# A minibinder against shikimate kinase

Our target was bacterial shikimate kinase, which phosphorylates shikimate on the way to the aromatic amino acids.

Target sequence: MINISFIGMAACGKSTIGKAVANKIGVSFVDTDLLIEQKHEATLEEIKNKYDYKFVRDEEEKVILGLNSSNRIISTGGSAVYSAKSMEHLKKFSKVIYINTPLEIIMERIDIDQKRGLAVPEGMSIPEIYSEREPMYQKYCETILDGSKTIDQLVDETIKQLHE

Starting binder, with 79 residues and two helices: SEAFREFKRRLRRHRRENEAFYERVEERRRERERRAESGELSEEEARAREAKIAAAEEAYHERLKERRRRVLREYLASQ

Predicted starting complex, target first:
Amino acid sequence: MINISFIGMAACGKSTIGKAVANKIGVSFVDTDLLIEQKHEATLEEIKNKYDYKFVRDEEEKVILGLNSSNRIISTGGSAVYSAKSMEHLKKFSKVIYINTPLEIIMERIDIDQKRGLAVPEGMSIPEIYSEREPMYQKYCETILDGSKTIDQLVDETIKQLHE
Amino acid sequence: SEAFREFKRRLRRHRRENEAFYERVEERRRERERRAESGELSEEEARAREAKIAAAEEAYHERLKERRRRVLREYLASQ
Repeated sequence: MINISFIGMAACGKSTIGKAVANKIGVSFVDTDLLIEQKHEATLEEIKNKYDYKFVRDEEEKVILGLNSSNRIISTGGSAVYSAKSMEHLKKFSKVIYINTPLEIIMERIDIDQKRGLAVPEGMSIPEIYSEREPMYQKYCETILDGSKTIDQLVDETIKQLHE
Repeated sequence: SEAFREFKRRLRRHRRENEAFYERVEERRRERERRAESGELSEEEARAREAKIAAAEEAYHERLKERRRRVLREYLASQ
């Protein structure tokens, strides 16, 4: 039974690497942000604007708590680590991997739509978000991968984690 | 901003350089594997070659980290 959960900043590579791993080993891929958007028939930005960033975090917690051992790769939203319940739940049935991507790479990759959809207070900068979240990712992960490596390297390293 | 666009261009250049380097590293690994399977390299020779590849990869990775950090520092100083 294969279950991996990726955590990390928006634009760190969770979805790209997660999809590639899932395809290579023949399992399904789940993105919790997409599950939230599908449930509400709206983008994360729209949901946050209708309610607030805390509501988005609460919805992510509900989605994560509904996941179980299902032979798949899970990509979480960048704010999932604010819920201890979510993190402990994922650890029960999956290997939690932090894709640690340097701040400058996050800043280069993240676009305005992704930034608008982040579950953070208004006006919080990417460096501030990174500084706040980075120790939380380290707290909950079992393994850290260097997100500055190539996609192929990160896929191979992830697959190696399955054989430990 | 134009400063931010230049920051992004510099990092994209570094990303392309990184990808090219690791493609060459992977080609060297495939060549080593092929020669080991064919018997051209002993197990000891294959291990020695892998150690050199890994060392070069690590050294490059460390140099690239410092270059990226400098780009970030220069951008932040320009704000």

The site combined a helical stretch of the target, from Leu103 to Arg109, with a neighbouring patch from Asp146 to Gln153. Every structure and binding effect you will meet here was computed, and none was measured.

In each round, a script edited the best binder so far, which I'll call the parent. Edits always belong to the binder, and residues numbered above 100 always belong to the target.

## The Thr150 loop and Met107

Round 1 brought Asn18Leu, Arg69Lys and Arg73Glu, and for predicted binding, the set was beneficial. Asn18 had only grazed the target's Ser148 and Thr150, whereas leucine settled against Thr150, whose methyl group suits a nonpolar neighbour. Position 69 still just brushed Glu104, and 73 stayed clear. Leucine was the plausible cause, though it wasn't tested alone. All three edits went forward.

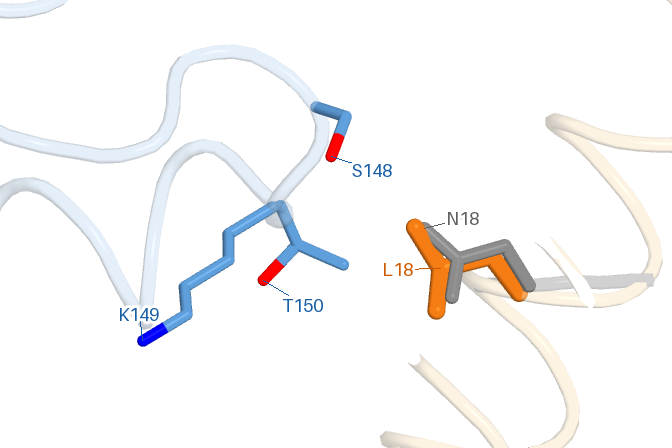
Asn18Leu beside Ser148, Lys149 and Thr150, with the old side chain gray, the new one orange and target residues blue. Dashes in these pictures mark polar contacts in a single prediction; the text goes by what most predictions agree on, which may be fewer bonds.

In round 2, adding Glu19Met and Tyr75Trp was expected to make binding much weaker. No reliable complex emerged, so we kept the parent. Glu19 had made no lasting contact, but Tyr75 had rested on the target's Met107, where tryptophan's larger ring may not have fitted.

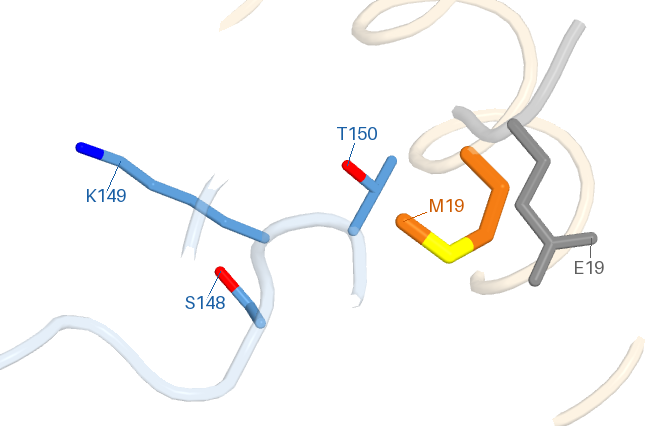
Glu19Met near the target's Ser148, Lys149 and Thr150.

## The target's helical face and Gln153

Here was the takeaway for round 3, with Leu11Phe, Arg12Lys and Arg15His: predicted binding deteriorated sharply. The binder's placement became uncertain, and we dropped the edits. Leu11 had lain against the target's Glu104 and Glu108, while both arginines formed salt bridges with Glu108. Phenylalanine may have crowded that spot, and neither lysine nor the shorter, mostly neutral histidine reproduces arginine's broad charged tip.

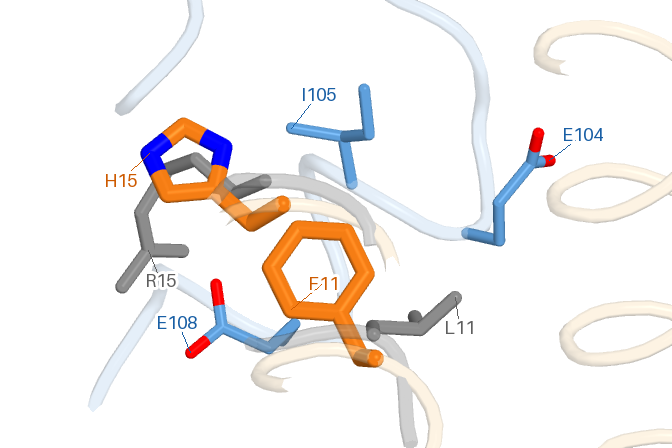
Leu11Phe and Arg15His laid onto the parent's pose, with Glu104, Ile105 and Glu108.

According to the prediction, round 4's variant, Phe7Gln with Glu57Leu, bound far worse than the parent, which stayed. Phe7 had covered the target's Glu104 and Met107, and Glu57 had hydrogen-bonded to Gln153. Glutamine offers little nonpolar surface, and leucine can't make that bond. With no trustworthy pose, we couldn't divide the blame.

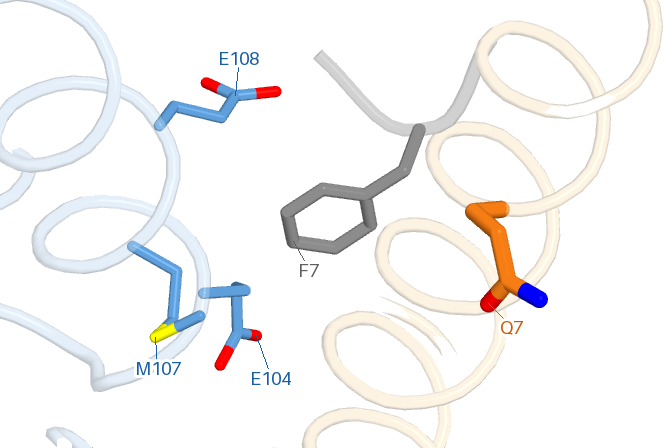
Phe7Gln beside the target's Glu104, Met107 and Glu108.

Introduced in round 5, Phe7His, Leu11Lys and Glu57Tyr gave a computed affinity that was badly compromised. The complex was again unresolved, and the edits were discarded. You might expect lysine to welcome the target's glutamates. But Phe7 and Leu11 had supplied nonpolar packing there, which polar replacements probably served poorly. Tyrosine also put a bulky ring in place of Gln153's partner.

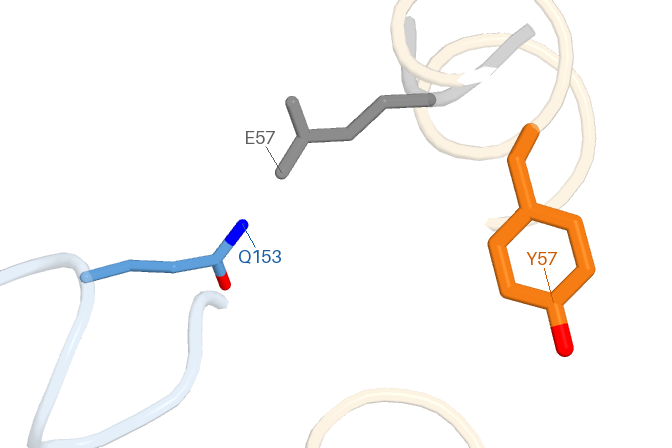
Glu57Tyr laid onto the parent's pose, with the target's Gln153.

When round 6 put Phe4Leu, Phe7Lys and Leu18Ala into the binder, predicted affinity fell steeply. We had no credible pose and held on to the parent. Phe4 had only skimmed the target's Met107, but alanine shortened the side chain resting on Thr150, and lysine removed the ring at position 7. Every polar replacement of that ring had fared badly, though always alongside other edits.

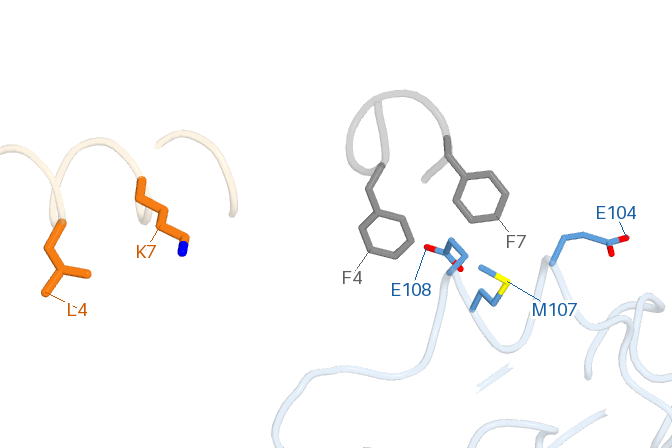
Phe7Lys and Phe4Leu laid onto the parent's pose, with Glu104, Met107 and Glu108.

Round 7 tried Leu11Val and Tyr22Val, and the pair was beneficial for modelled binding. Val11 kept leucine's contacts with the target's Glu104 and Glu108 and added Ile105. Val22 lay against Thr150 and Gln153, as tyrosine had. Compact nonpolar side chains may have let the helix sit more snugly, which would also fit the trouble with phenylalanine and lysine at 11. This became the parent.

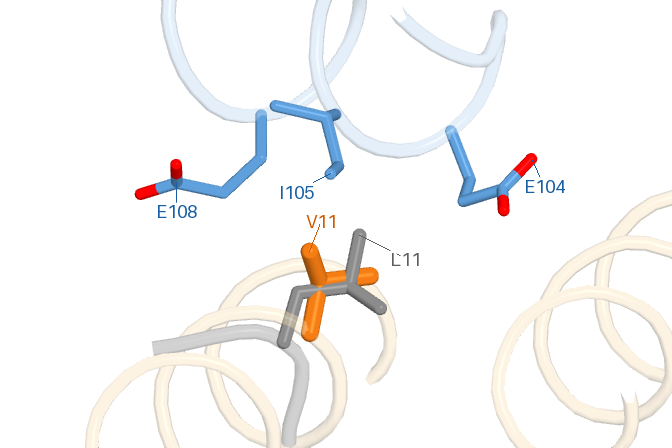
Leu11Val beside the target's Glu104, Ile105 and Glu108.

## Positions set back from the target

Adding Val25Ala and Lys52Glu in round 8 was predicted to make binding weaker, and we kept neither. Both positions lacked steady contact with the target, before and after. Yet Val11 lost Ile105, Val22 lost Thr150, and Glu57 lost its hydrogen bond to Gln153. The effect was presumably indirect, through the way the binder's helices sat.

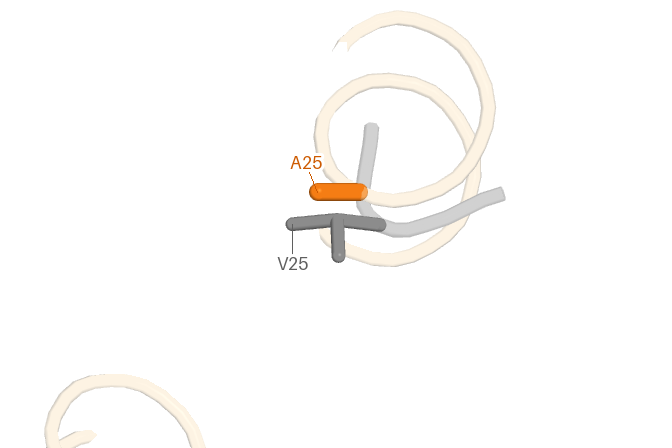
Val25Ala, with the old binder laid onto the new pose and no target residue close enough to draw.

For round 9's Arg16Glu and Glu33Arg, the takeaway was that predicted binding held about steady. Neither charge reversal engaged the target. Elsewhere, the binder's Lys65 gained a salt bridge to Asp146, without a clear overall benefit, and the parent stayed.

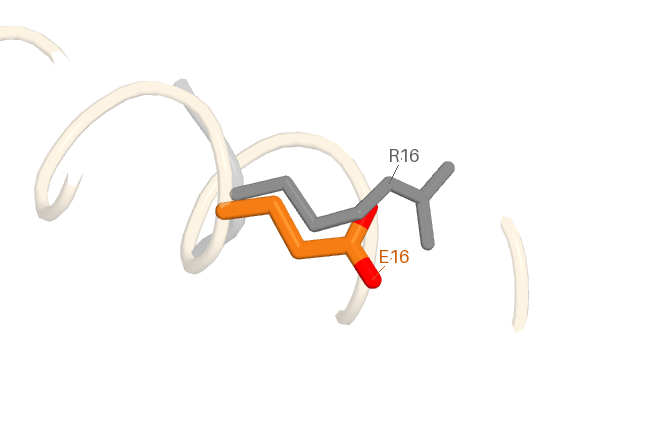
Arg16Glu, with no target residue near enough to show.

Round 10's variant, with Arg16Glu, Arg49Ile and Ala56Glu, was predicted to bind much as the parent did. Old and new side chains alike stayed off the target, which probably explained the tolerance. We carried none forward.

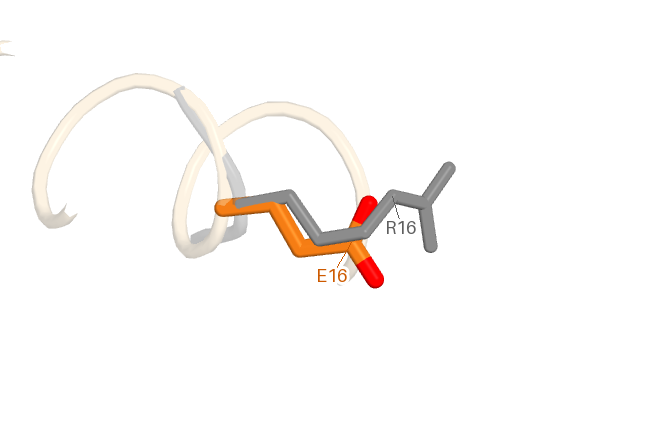
Arg16Glu, again with no target residue within drawing range.

Introduced in round 11, His14Leu, Val25Ala and Glu33Arg gave an improved computed affinity. The contacts didn't explain it: none of these positions engaged the target, and hydrogen bonds from the binder's Glu57 to Gln153 and from Arg68 to Ser148 disappeared. So Glu57's bond looked dispensable, and Val25Ala wasn't harmful in every setting. We adopted all three edits.

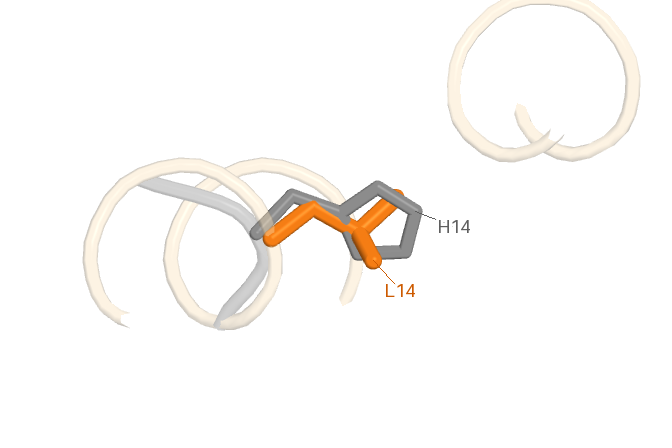
His14Leu, with no target residue close enough to draw.

## Around Glu104, Met107 and Glu108, and the flanking positions

When round 12 put in Arg15Ala and Leu72Phe, predicted affinity plunged. No dependable pose remained, so the parent stood. Arg15 had lain against the target's Ile105 and paired with Glu108, despite the like charge of Arg109 nearby. Alanine could do neither job. Leu72 had nestled against Leu103, Glu104 and Met107, where a rigid ring may have been too bulky.

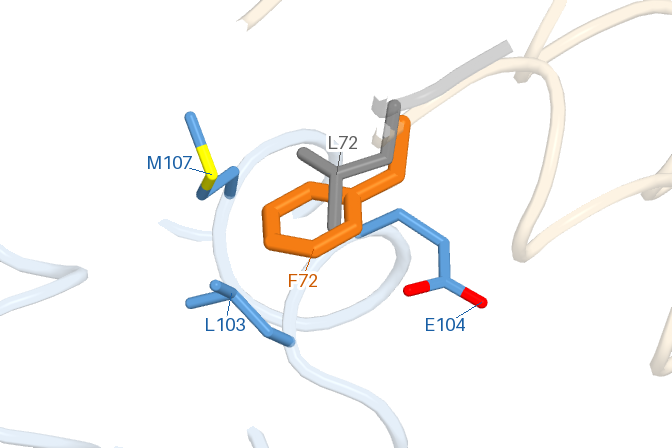
Leu72Phe laid onto the parent's pose, with Leu103, Glu104 and Met107.

Round 13 combined Phe4Tyr, Val22Lys and Glu73Arg, a strongly detrimental set for predicted binding. The binder couldn't be placed with confidence, and we set it aside. Phe4 had been marginal to Met107, and Glu73Arg restored a starting residue away from the target. That made Lys22 my suspect, since it put a charge where tyrosine and valine had both packed against Thr150 and Gln153.

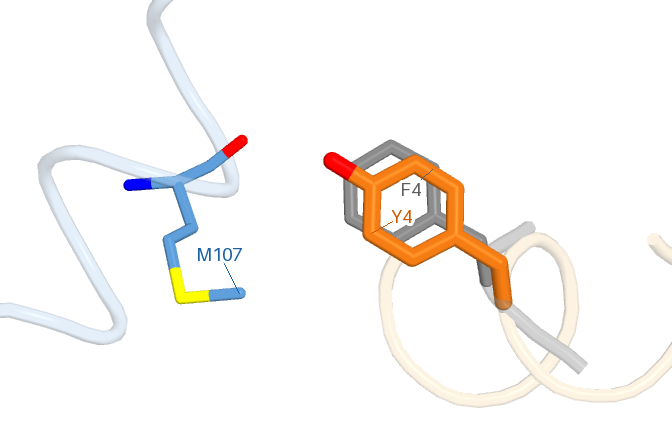
Phe4Tyr laid onto the parent's pose, with the target's Met107.

Adding Ala3Glu and Leu14Ala in round 14 was expected to weaken binding greatly. Neither position had held a steady contact in the parent, yet the binder took a different pose, with Ala14 grazing the target's Ile112. The contacts gave no reason for the move, and we kept the parent.

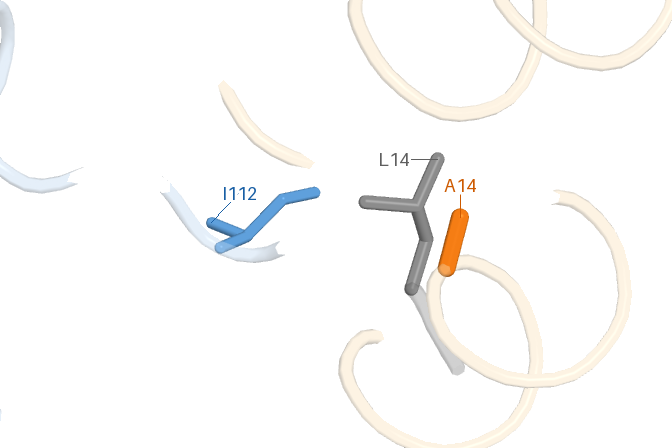
Leu14Ala near the target's Ile112, with the old binder laid onto the new pose.

The takeaway for round 15, with Arg68Lys, Leu72Asp and Tyr75Ile, was that computed binding deteriorated severely. The pose became unreliable, and nothing went forward. Arg68 had both packed against the target's Glu104 and Ile105 and formed a salt bridge with Glu104. Lysine kept the charge but changed its geometry. Aspartate brought a probably unwelcome negative charge to Leu72's place beside Glu104, and isoleucine removed the ring resting on Met107.

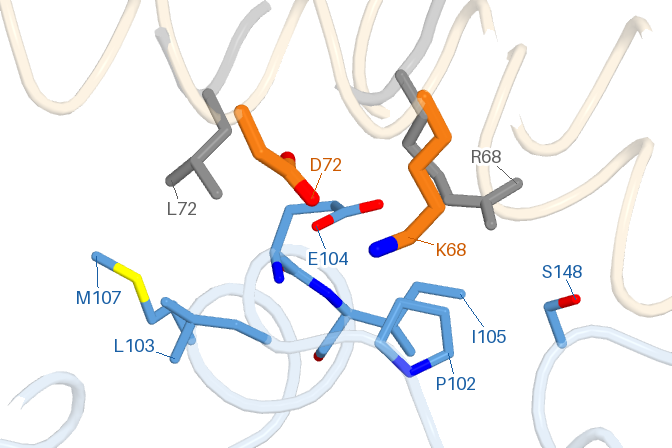
Arg68Lys and Leu72Asp laid onto the parent's pose, with Pro102, Leu103, Glu104, Ile105, Met107 and Ser148.

According to the prediction, round 16's variant, with Lys8Phe, Arg12Glu and Arg68Leu, bound far worse than the parent, which we retained. Lys8 had leaned on the target's Glu108, Arg12 had paired with it, and Arg68 had paired with Glu104. The binder shifted, and none of the replacements held a contact. Removing positive charges and adding a negative one probably spoiled the match to this acidic surface.

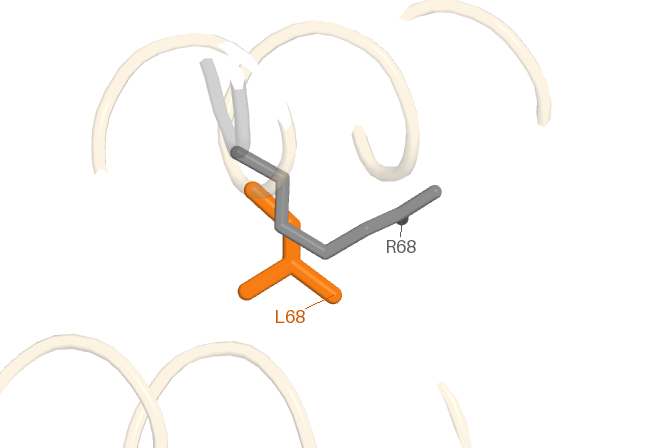
Arg68Leu, with the old binder laid onto the new pose and no target residue near enough to show.

Introduced in round 17, Leu14Ala and Ala56Glu gave a predicted affinity that was improved, and both went forward. Neither position engaged the target before or after, so contacts couldn't account for the gain. Notice that each edit had appeared earlier with other companions and another outcome. Alanine's showing here cast suspicion on Ala3Glu, or its pairing with Ala14, in round 14.

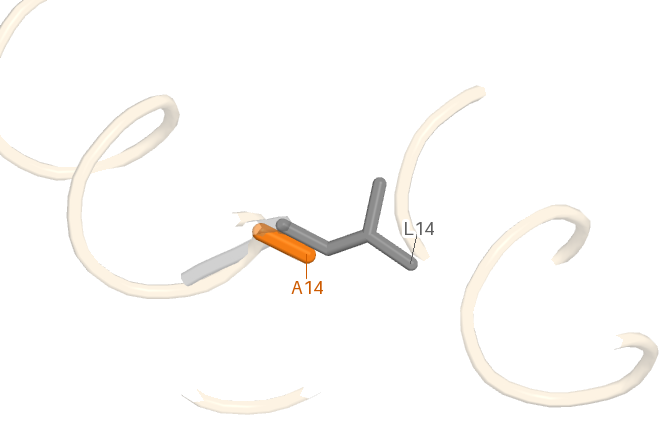
Leu14Ala, with no target residue within drawing range.

When round 18 put in Lys8Asn, Arg12Phe and Arg15Ala, modelled affinity fell sharply. No convincing complex emerged, and the parent stayed. All three original side chains had met the target's Glu108, the arginines through salt bridges, and Arg15 had also lain against Ile105 and Arg109. Uncharged replacements likely left that glutamate without partners.

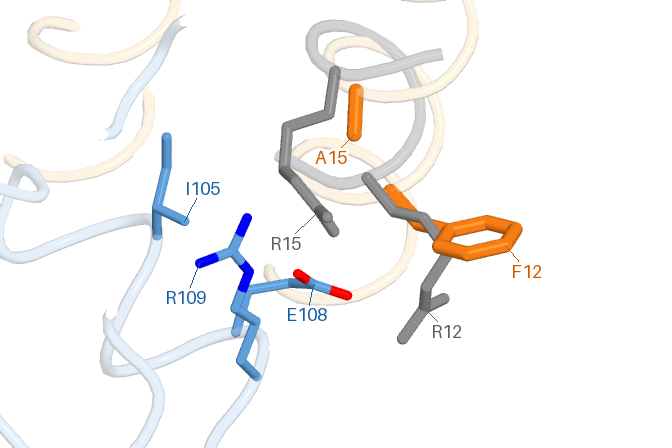
Arg15Ala and Arg12Phe laid onto the parent's pose, with Ile105, Glu108 and Arg109.

## The whole interface

The best design came from round 17. It had a confidently modelled interface and was predicted to bind far better than the start. It carried Leu11Val, His14Ala, Asn18Leu, Tyr22Val, Val25Ala, Glu33Arg, Ala56Glu, Arg69Lys and Arg73Glu.

Final sequence: SEAFREFKRRVRRARRELEAFVERAEERRRERRRRAESGELSEEEARAREAKIAAEEEAYHERLKERRKRVLEEYLASQ

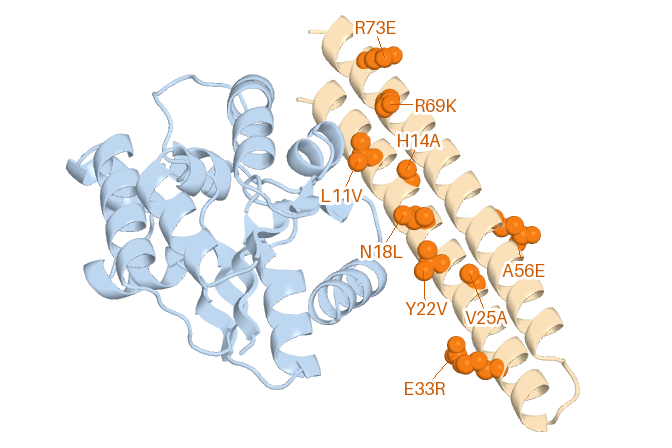
The final complex, with the target pale blue, the binder pale orange and side chains that differ from the start as orange spheres.

So what did this target want? Edits always came in groups, so my assignments to single positions are inferences. The predictions favored arginines at binder positions 12 and 15 for the target's Glu108, with Lys8 alongside, and at 68 for Glu104. Around those charges they favored fitted, largely nonpolar packing: Phe7, Leu72 and Tyr75 over Met107, and a compact Val11 against Glu104, Ile105 and Glu108.

At the neighbouring patch, they favored Leu18 on the target's Thr150 and Val22 on Thr150 and Gln153. The binder's His61 added a hydrogen bond to Ser148, and Lys65 a salt bridge to Asp146, though neither position was edited.

The predictions argued against replacing those arginines, placing polar or charged side chains at 7, 11, 22 or 72, and putting larger rings at 11, 72 or 75. Positions away from the target offered more freedom, but edits there moved predicted binding in both directions, so each combination needed its own check.